Designing a minibinder against NemR

This site on NemR, an HTH-type transcriptional repressor, poses a problem of mixed chemistry: acidic and basic side chains crowd around a few uncharged ones, and a binder has to compensate for the water it displaces from them.

Target sequence: MMIIMSSLPTRKELSHARIVEVASKAIRRAGYRGIGVADIMKEAGLTHGGFYAHFESRDALVVEALARAGQENIESLTEVIERRLAKGGTRYQALVETYLHQAHMERIEDGCVVAALSSEMTRQDEVVRVEARRRVDAMIALVQAALPEYADENEASVITATMVGALQLARTLGGKEGRTVLTQTRQALLERYQHTTQH

Starting minibinder, 78 residues: SVEEAVTKEINKVINDRGLPPDYEIHLNYLGSEIRKLVRKYKKKLKPDEILDEKKQKEIVKKVKEEVLDQIEKDVAAQ

Backbone model:
């Protein structure tokens, strides 16, 4: 006898998560205006007509896509940081080296949602802007957690802005010029906390 | 999922071989490529094979090899 338990995801819940996952990649790849509901539903393996069973509006999907992308960013960076800590070094070093990396410059849809979208989201309706602020706050909190306790209280936001800005500039420049911006910014940020005996 | 198994297997290879941190960083940004490759190999399966654990493990092995090869090339080009 099959027993349906509240702890198991329903088919509707699985479909909802798949739509959000597809949208989270699409919005980073193509921006706010690049999310087409029909295209998202097709990629998720669902009919276009099923969209309103899951979302009240396109912006409701955008909000969930931003949240999912931000959660992915925090989860993946945290996981890489922890693996690197096991091999020596500091959280700060691991964070800066992972974030300001050529692979991140080249793979926008797998990367930081703040770097990809935050300036664009300020032009949208309030519900989208509120979620964009949450993504910024989460990134600053991640950086704060990687800083030594002696760091000034404003350092997390400064470092976040520097990393995000450097990545955006690197993506715009491309090629060797973009890689140079990443290398120079990474070096400057690492020099800021060179004494790295904490773990 | 097959994608999660691929990532886990690659991280295991990186750890077992003591590869530089750069490998983990490249892997961190290859999620979409992994999904595309998994989809590519799943399209070659018959419908009744999609949930077959042996076929899924074959896909994991093939995608793992291709992604590791890509990471090696990317690291070498730096």
């Amino acid at each position: 006898m099959m027993i349906i338990m509240s702890s198991l995801p329903t088919r509707k819940e699985l479909s909802h998560a798949r739509i959000v996952e597809v949208a989270s990649k699409a919005i980073r790849r193509a921006g706010y205006r690049g999310i087409g509901v029909a295209d998202i539903m097709k990629e998720a393996g669902l009919t276009h007509g099923g969209f309103y069973a899951h979302f009240e509006s396109r912006d409701a999907l955008v909000v969930e896509a931003l949240a999912r992308a931000g959660q992915e960013n925090i989860e993946s960076l945290t996981e890489v940081i922890e693996r690197r800590l096991a091999k020596g070094g500091t959280r700060y070093q691991a964070l800066v080296e992972t974030y300001l990396h050529q692979a991140h410059m080249e793979r926008i849809e797998d990367g930081c949602v703040v770097a990809a979208l935050s300036s664009e989201m300020t032009r949208q309706d309030e519900v989208v802007r509120v979620e964009a602020r949450r993504r910024v706050d989460a990134m600053i909190a991640l950086v704060q957690a990687a800083l030594p306790e002696y760091a000034d209280e404003n350092e997390a936001s400064v470092i976040t802005a520097t990393m995000v800005g450097a990545l955006q500039l690197a993506r715009t420049l491309g090629g060797k010029e973009g890689r140079t911006v990443l290398t120079q910014t990474r070096q400057a940020l690492l020099e800021r906390y060179q004494h790295t005996t904490q773990h | 999922s097959v994608e999660e198994a691929v990532t886990k297997e690659i991280n295991k290879v990186i750890n077992d071989r003591g590869l530089p941190p750069d490998y983990e960083i490249h892997l961190n940004y290859l999620g979409s490529e992994i999904r595309k490759l998994v989809r590519k190999y799943k399209k070659k399966l018959k419908p009744d094979e999609i949930l077959d654990e042996k076929k899924q493990k074959e896909i994991v092995k093939k995608v793992k090899e291709e992604v590791l090869d890509q990471i090696e090339k990317d690291v070498a080009a730096q």

All structures here are computed, and each effect on binding is a prediction drawn from the modelled interface, with nothing measured. Mutations are always in the binder. Each variant is built on, and compared with, the incumbent, the best design so far; only an improvement is carried forward.

1. Q: N15D changes a helix 1 asparagine that hydrogen-bonds to target K87. Would dropping it from the panel mean missing a better binder? A: Yes, keep it; it is predicted to bind better. D15 forms salt bridges with target R83 and K87, and binder E24 also pairs with that arginine. A negative charge of nearly unchanged size probably suits this basic patch. The variant becomes the incumbent.

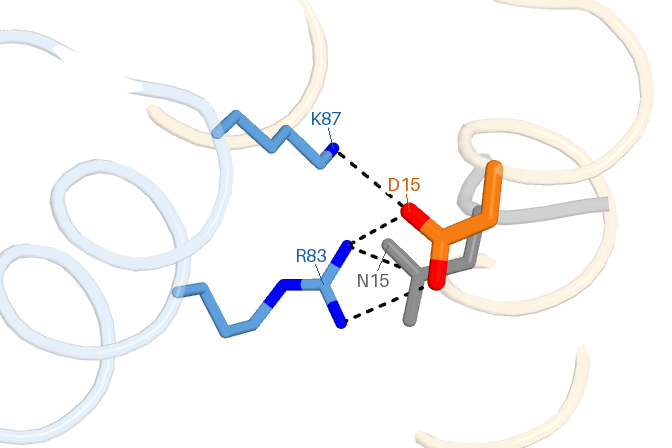
N15D, with the old side chain in gray, the new one in orange, and target R83 and K87 in blue. The close-ups each come from a single predicted structure, whose polar contacts are dashed; a bond that most other predictions lack is treated as absent in the text.

2. Q: In I14D+E24Y, I14 only grazes target R83 and K87, while E24, on helix 2, forms salt bridges with both. Is the pair beneficial, detrimental or neutral? A: Strongly detrimental, by prediction. Y24 lies against target V80, R83 and R84, and D14 skims target K87, but the binder shifts and its D15 loses its salt bridges. The new packing apparently cannot replace the lost charge pairing.

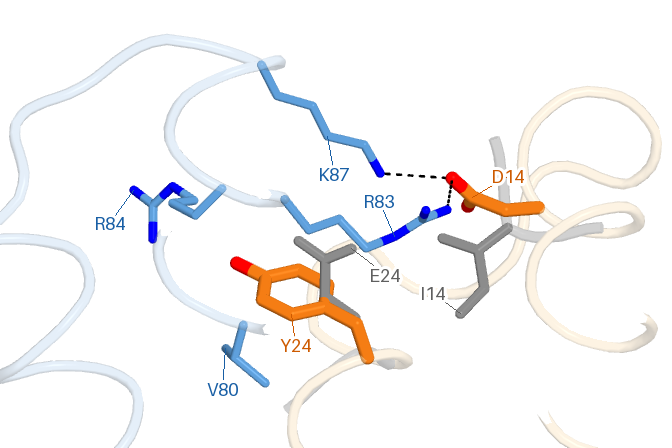
I14D+E24Y beside target V80, R83, R84 and K87.

3. Q: I14D+G31T alters the same isoleucine and a helix 2 glycine that brushes target D110. What is the expected affinity change? A: None to speak of, so the incumbent stays. D14 pairs with target R83 and K87, and T31 hydrogen-bonds to target K25 and D110. Binder D15 and E24 give up some earlier pairings, so the acids may be competing for partners. The result also casts suspicion on E24Y in variant 2.

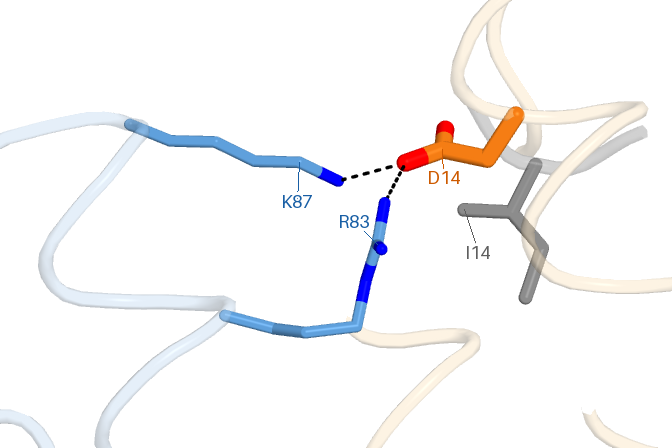
I14D beside target R83 and K87.

4. Q: Y29L replaces a helix 2 tyrosine that nestles among target A103, H104, R107 and G111, hydrogen-bonding to that histidine and the target's T98 backbone. Does it hurt or help binding to the target? A: It hurts predicted binding badly. No reliable bound arrangement emerges. Leucine lacks both the ring and the hydroxyl, so it probably can neither fill the space nor satisfy the polar groups there.

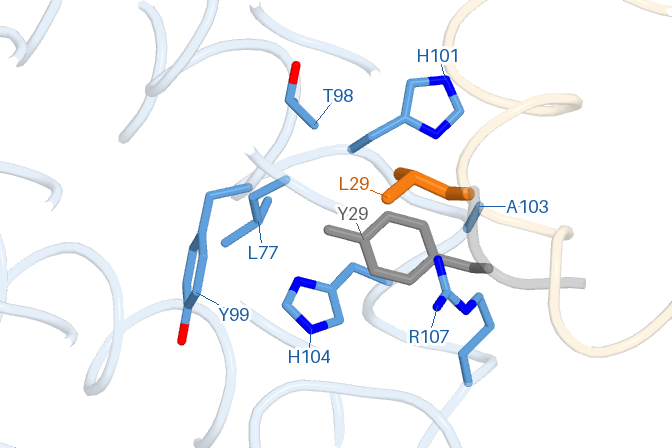
Y29L among target T98, Y99, A103, H104 and R107.

5. Q: I25T+Y29Q changes that tyrosine along with I25, which rests on target T98 and H101 a helical turn away. Does it help or hurt? A: It hurts greatly in the prediction, and the binder's position becomes uncertain. Glutamine can hydrogen-bond but offers no aromatic face, a plausible cause. The effect of I25T cannot be separated.

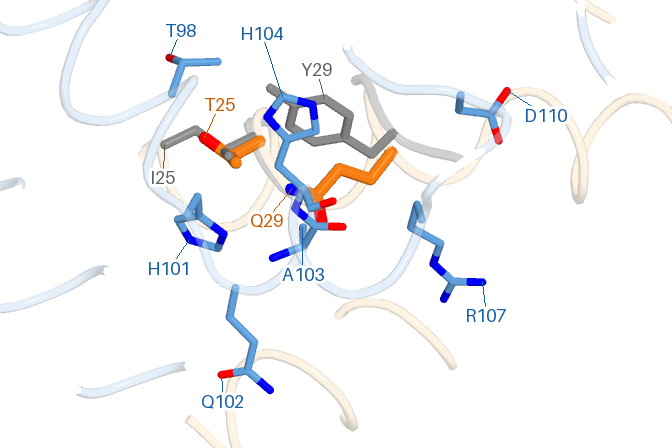
I25T+Y29Q laid onto the incumbent's pose, near target T98, H101, H104 and R107.

6. Q: D15K+A77K alters the aspartate paired with target R83 and K87, plus a helix 3 alanine with no lasting contact. Would skipping it mean missing a better binder? A: No, drop it; predicted binding declines sharply. The model gives no dependable placement. Repulsion between the new K15 and the basic patch is the likeliest cause, though A77K is not tested alone.

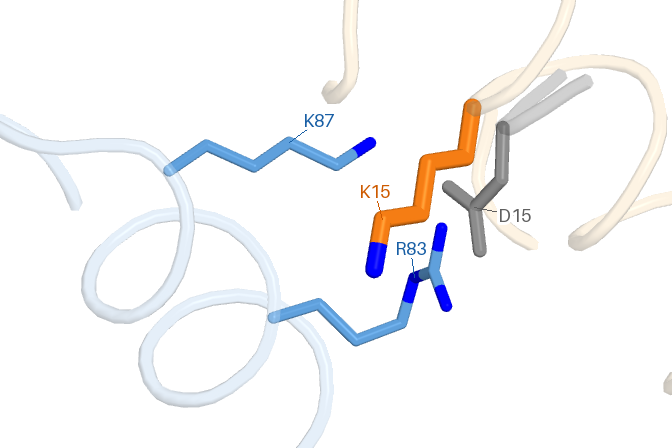
D15K superimposed on the incumbent's pose, with target R83 and K87.

7. Q: E24W+Y29G replaces the glutamate paired with target R83 and K87, and the tyrosine bonded to target T98 and H104. Which label fits: beneficial, detrimental or neutral? A: Detrimental, with a large computed loss. There is no trustworthy complex to inspect. Tryptophan removes a charge, while glycine removes the ring and may loosen helix 2, so both could contribute.

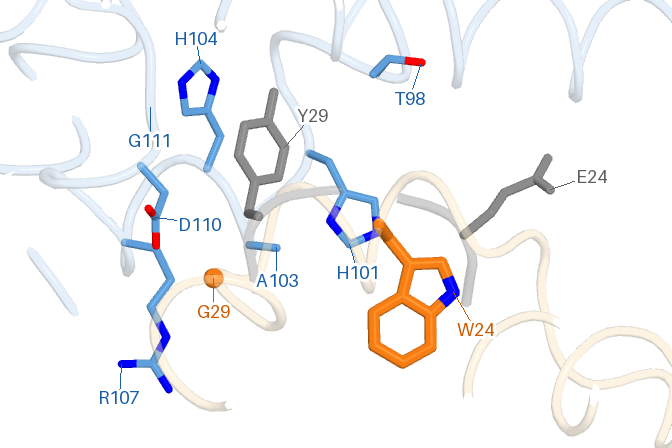
E24W+Y29G with target T98, A103, H104 and R107.

8. Q: In G31E+S32R, G31 lightly contacts target D110, while S32 hydrogen-bonds to it and leans on target E109. What affinity change is expected? A: A large decrease. The binder finds no convincing position. Arginine might seem suited to these acids, but it may be too bulky here, and the new glutamate may repel them.

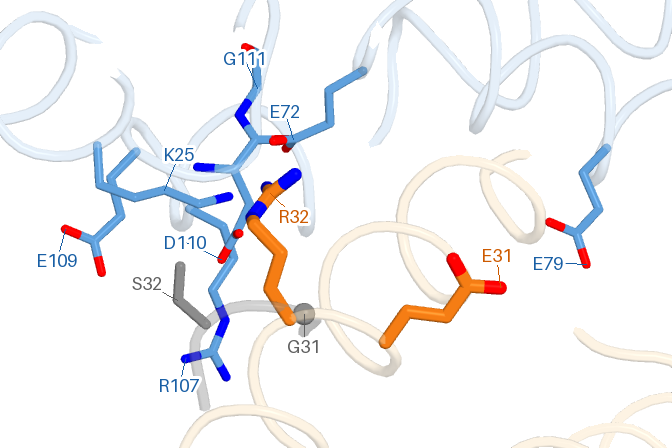
G31E+S32R laid onto the incumbent's pose, near target K25, E109 and D110.

9. Q: N11E+Y29S changes a helix 1 asparagine lying against target R83 and the tyrosine beside target H104. Does this hurt or help binding? A: It hurts, by a wide predicted margin. The docking is too uncertain to read. Glutamate could in principle pair with the arginine, but serine probably leaves most of the tyrosine's space empty.

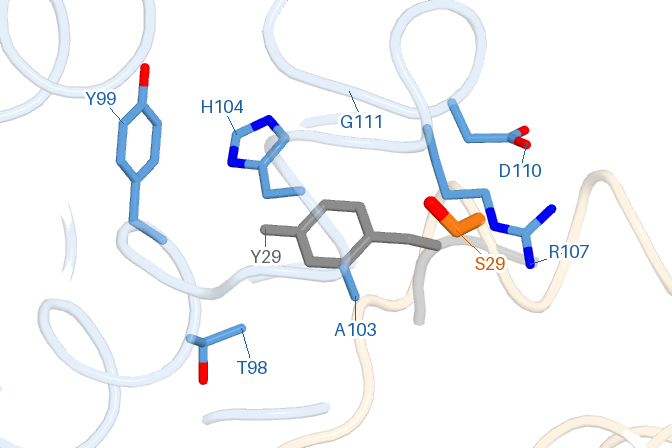
Y29S superimposed on the incumbent's pose, among target T98, A103, H104 and R107.

10. Q: L30M+K36E alters a leucine resting on target R107 and a lysine with no regular partner, both on helix 2. Help or hurt? A: It helps predicted binding, and both mutations join the incumbent. M30 keeps the arginine contact, E36 forms a salt bridge with target K25, and binder E33 pairs with target R107. Better charge matching may explain the gain, even though binder R35 now approaches target R68. Neither mutation can be credited alone.

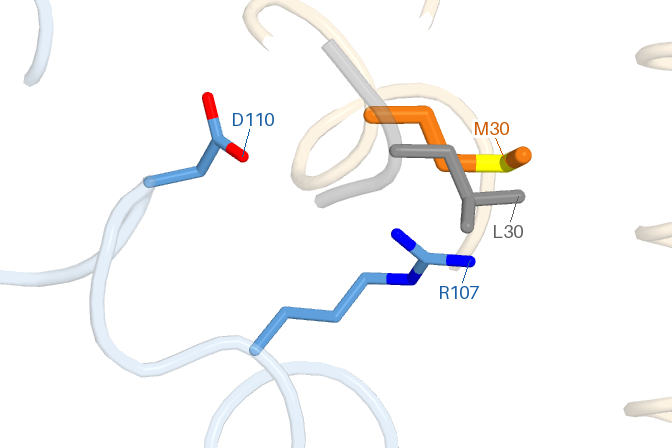
L30M beside target R107 and D110.

11. Q: N11D+Y29L changes the asparagine against target R83 and the tyrosine bonded to target T98 and H104. Would leaving it out mean missing a better binder? A: No; modelled binding falls steeply. D11 gains a salt bridge with target R83, and L29 still touches target A103, H104 and R107, but the tyrosine's hydrogen bonds are gone. Given variant 4, Y29L probably accounts for the loss.

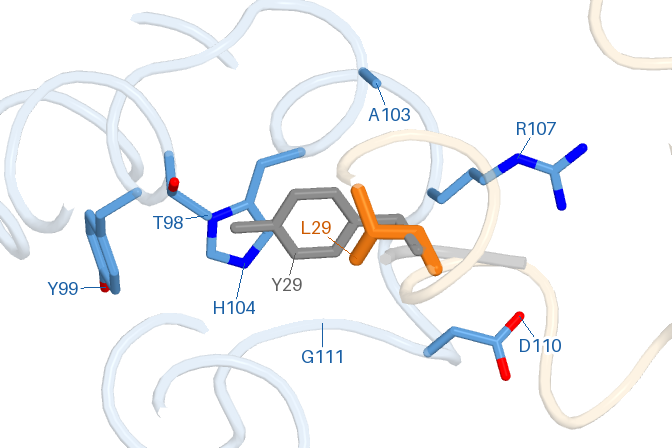
Y29L with target T98, A103, H104, R107 and D110.

12. Q: In T7Y+N28A, T7 on helix 1 skims target E79, while N28 on helix 2 hydrogen-bonds to target S76 and touches target V80. Beneficial, detrimental or neutral? A: Beneficial, as computed, and the incumbent takes both. Y7 has no lasting contact, A28 bonds to target S76 through the backbone, and binder D22 gains a hydrogen bond to target H101. Small, helix-favoring alanine may seat the helix better, though Y7 could contribute indirectly.

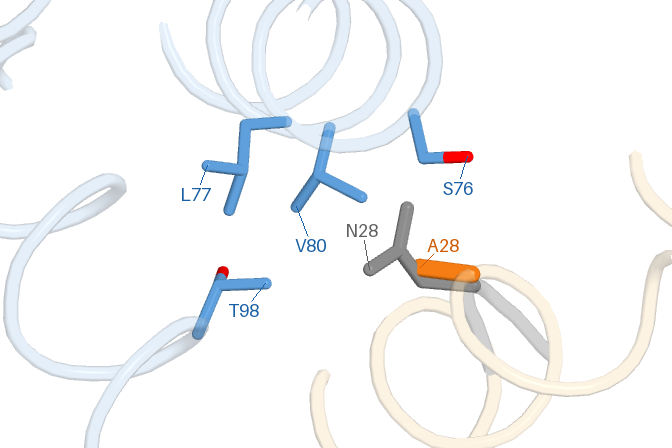
N28A beside target S76, L77, V80 and T98.

13. Q: I14L+E36K alters an isoleucine grazing target R83 and a glutamate that now pairs with target R18 and K25, close to target E21. What is the expected affinity change? A: A decrease. Neither new side chain holds a contact, and binder Y29 loses some packing. Together with variant 10, this suggests that an acid suits position 36, although both comparisons involve a second mutation.

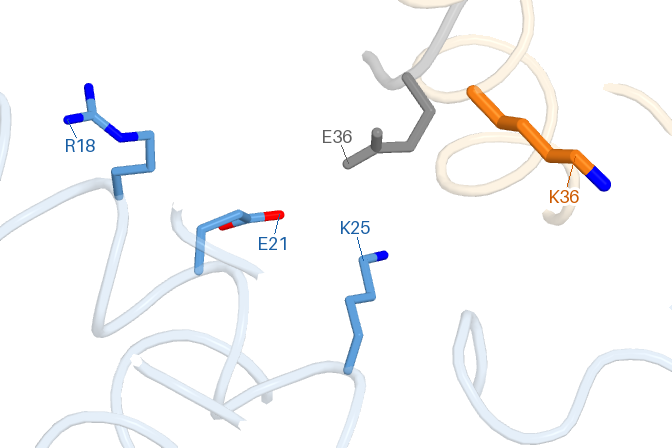
E36K with target R18, E21 and K25.

14. Q: N11M+R39E replaces the asparagine against target R83 and a helix 2 arginine that touches target R18 despite their like charges. Does it hurt or help binding? A: It hurts, according to the prediction. M11 still lies on target R83, but E39 finds no partner, and binder A28 and Y29 lose contacts. Any relief of repulsion may be outweighed by lost packing.

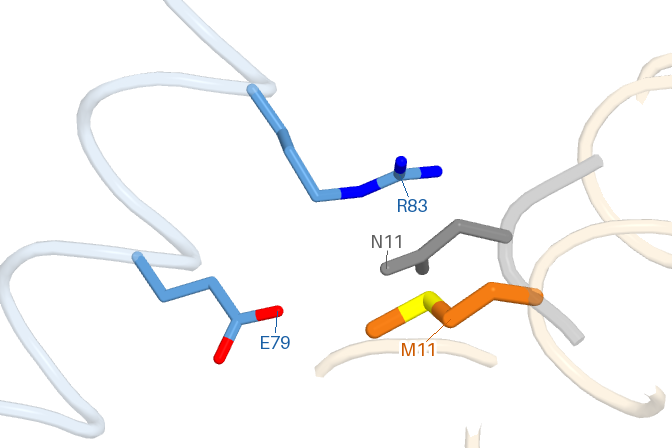
N11M beside target E79 and R83.

15. Q: H26L+Y29S changes a helix 2 histidine resting on target H101 and A103, and the tyrosine bonded to target T98 and H104. Does it help or hurt? A: It hurts modelled binding severely. L26 keeps only the contact with target H101. S29 hydrogen-bonds to target R107, which binder M30 no longer touches. A hydroxyl on so short a side chain seems a poor substitute for tyrosine.

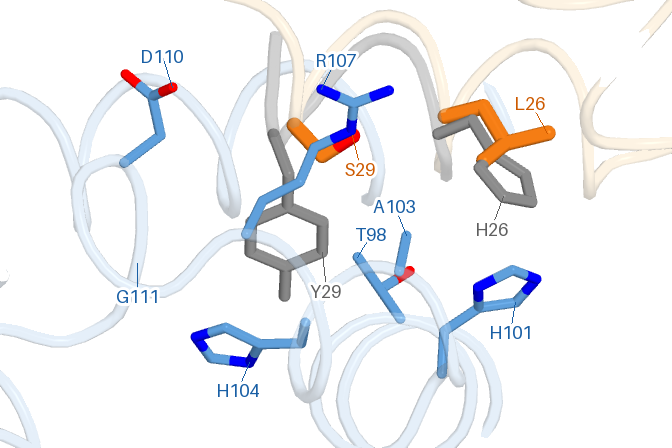
H26L+Y29S among target H101, A103, H104 and R107.

16. Q: D22Y replaces an aspartate early in helix 2 that hydrogen-bonds to target H101. Would cutting it from the panel mean missing a better binder? A: No, drop it; predicted binding declines. Y22 hardly reaches that histidine, and binder H26 loses contact with it too. A short polar group probably fits here better than a bulky ring, and contacts gained elsewhere do not appear to compensate.

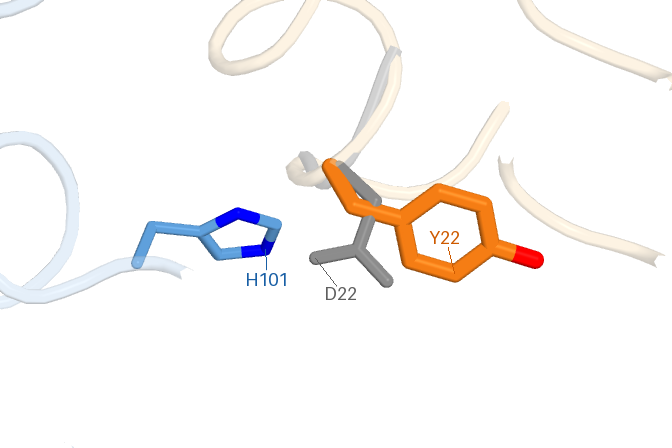
D22Y beside target H101.

17. Q: In N11D+R35H, N11 lies against target R83, while R35 on helix 2 forms salt bridges with target E21 and E72, near target R68. Which label applies: beneficial, detrimental or neutral? A: Detrimental, by prediction. H35 merely brushes target R18. D11 pairs with target R83 but sits close to the target's acidic E79. Histidine probably lacks the reach and charge to replace arginine, though either mutation may contribute.

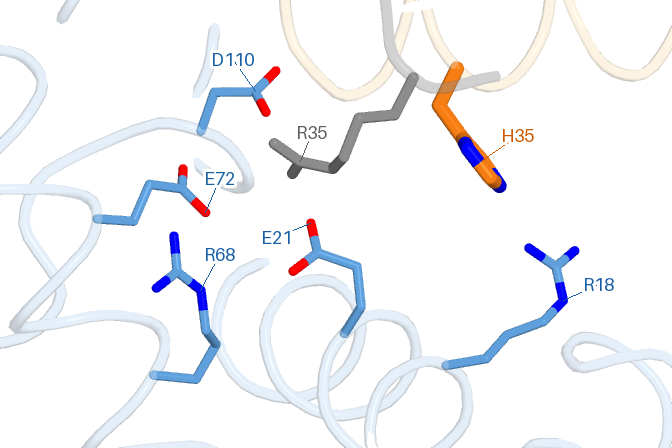
R35H with target R18, E21, R68 and E72.

18. Q: I14W+D15W changes the isoleucine at the edge of target R83 and the aspartate paired with target R83 and K87. What affinity change is expected? A: A large decrease. Neither tryptophan settles against the target, binder E24 parts from target R83, and binder P21 leaves target R84. As in variant 6, losing the acid at position 15 is a likely cause, here perhaps compounded by bulk.

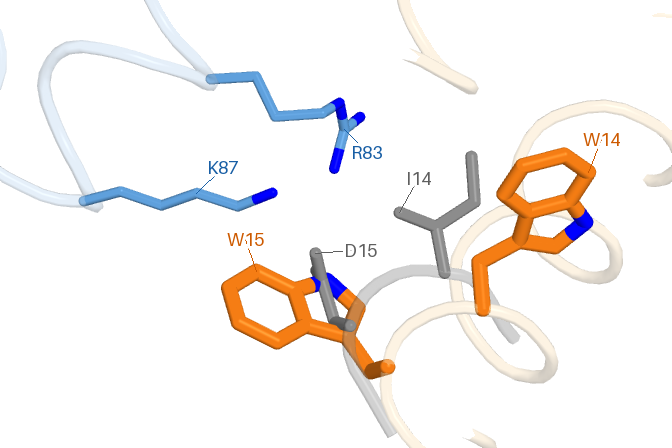
I14W+D15W beside target R83 and K87.

The best design overall is variant 12, which carries T7Y+N15D+N28A+L30M+K36E. It is predicted to bind far better than the start, with a confidently modelled interface.

Final sequence: SVEEAVYKEINKVIDDRGLPPDYEIHLAYMGSEIRELVRKYKKKLKPDEILDEKKQKEIVKKVKEEVLDQIEKDVAAQ

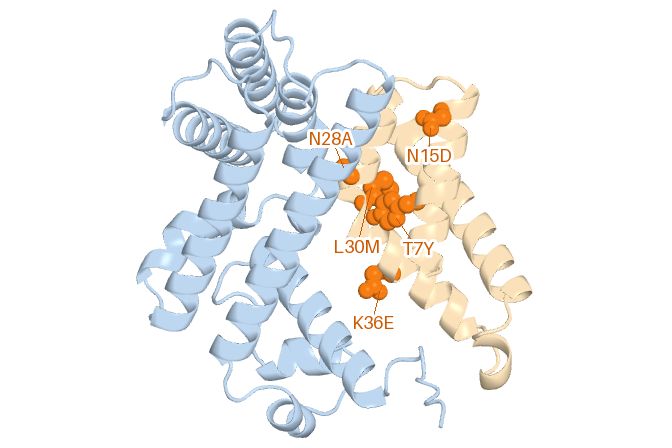
The whole final complex, with the target pale blue, the binder pale orange, and side chains that differ from the start as orange spheres.

What does this target want from a binder? The predictions favor tyrosine at binder position 29, with its ring against target A103, H104 and R107 and hydrogen bonds to target T98 and H104. Every variant that replaces it fares far worse. Nearby, they favor a short hydrogen-bonding side chain, aspartate, at position 22 facing target H101. Binder I25, H26 and M30 supply the surrounding packing, though none is tested alone.

They also favor matching charge patch by patch. Acids at binder positions 15 and 24 face target R83 and K87, with the clearest evidence for D15. Paired mutations lend more tentative support to glutamate at 36 facing target R18 and K25, arginine at 35 facing target E21 and E72, and small residues at 28 and 32.

The predictions argue against lysine at binder position 15 or 36, against aromatic bulk in place of the acids at 15, 22 and 24, and against large charged residues at 31 and 32 together. An added salt bridge is no guarantee of better predicted binding, especially when existing contacts are lost along the way.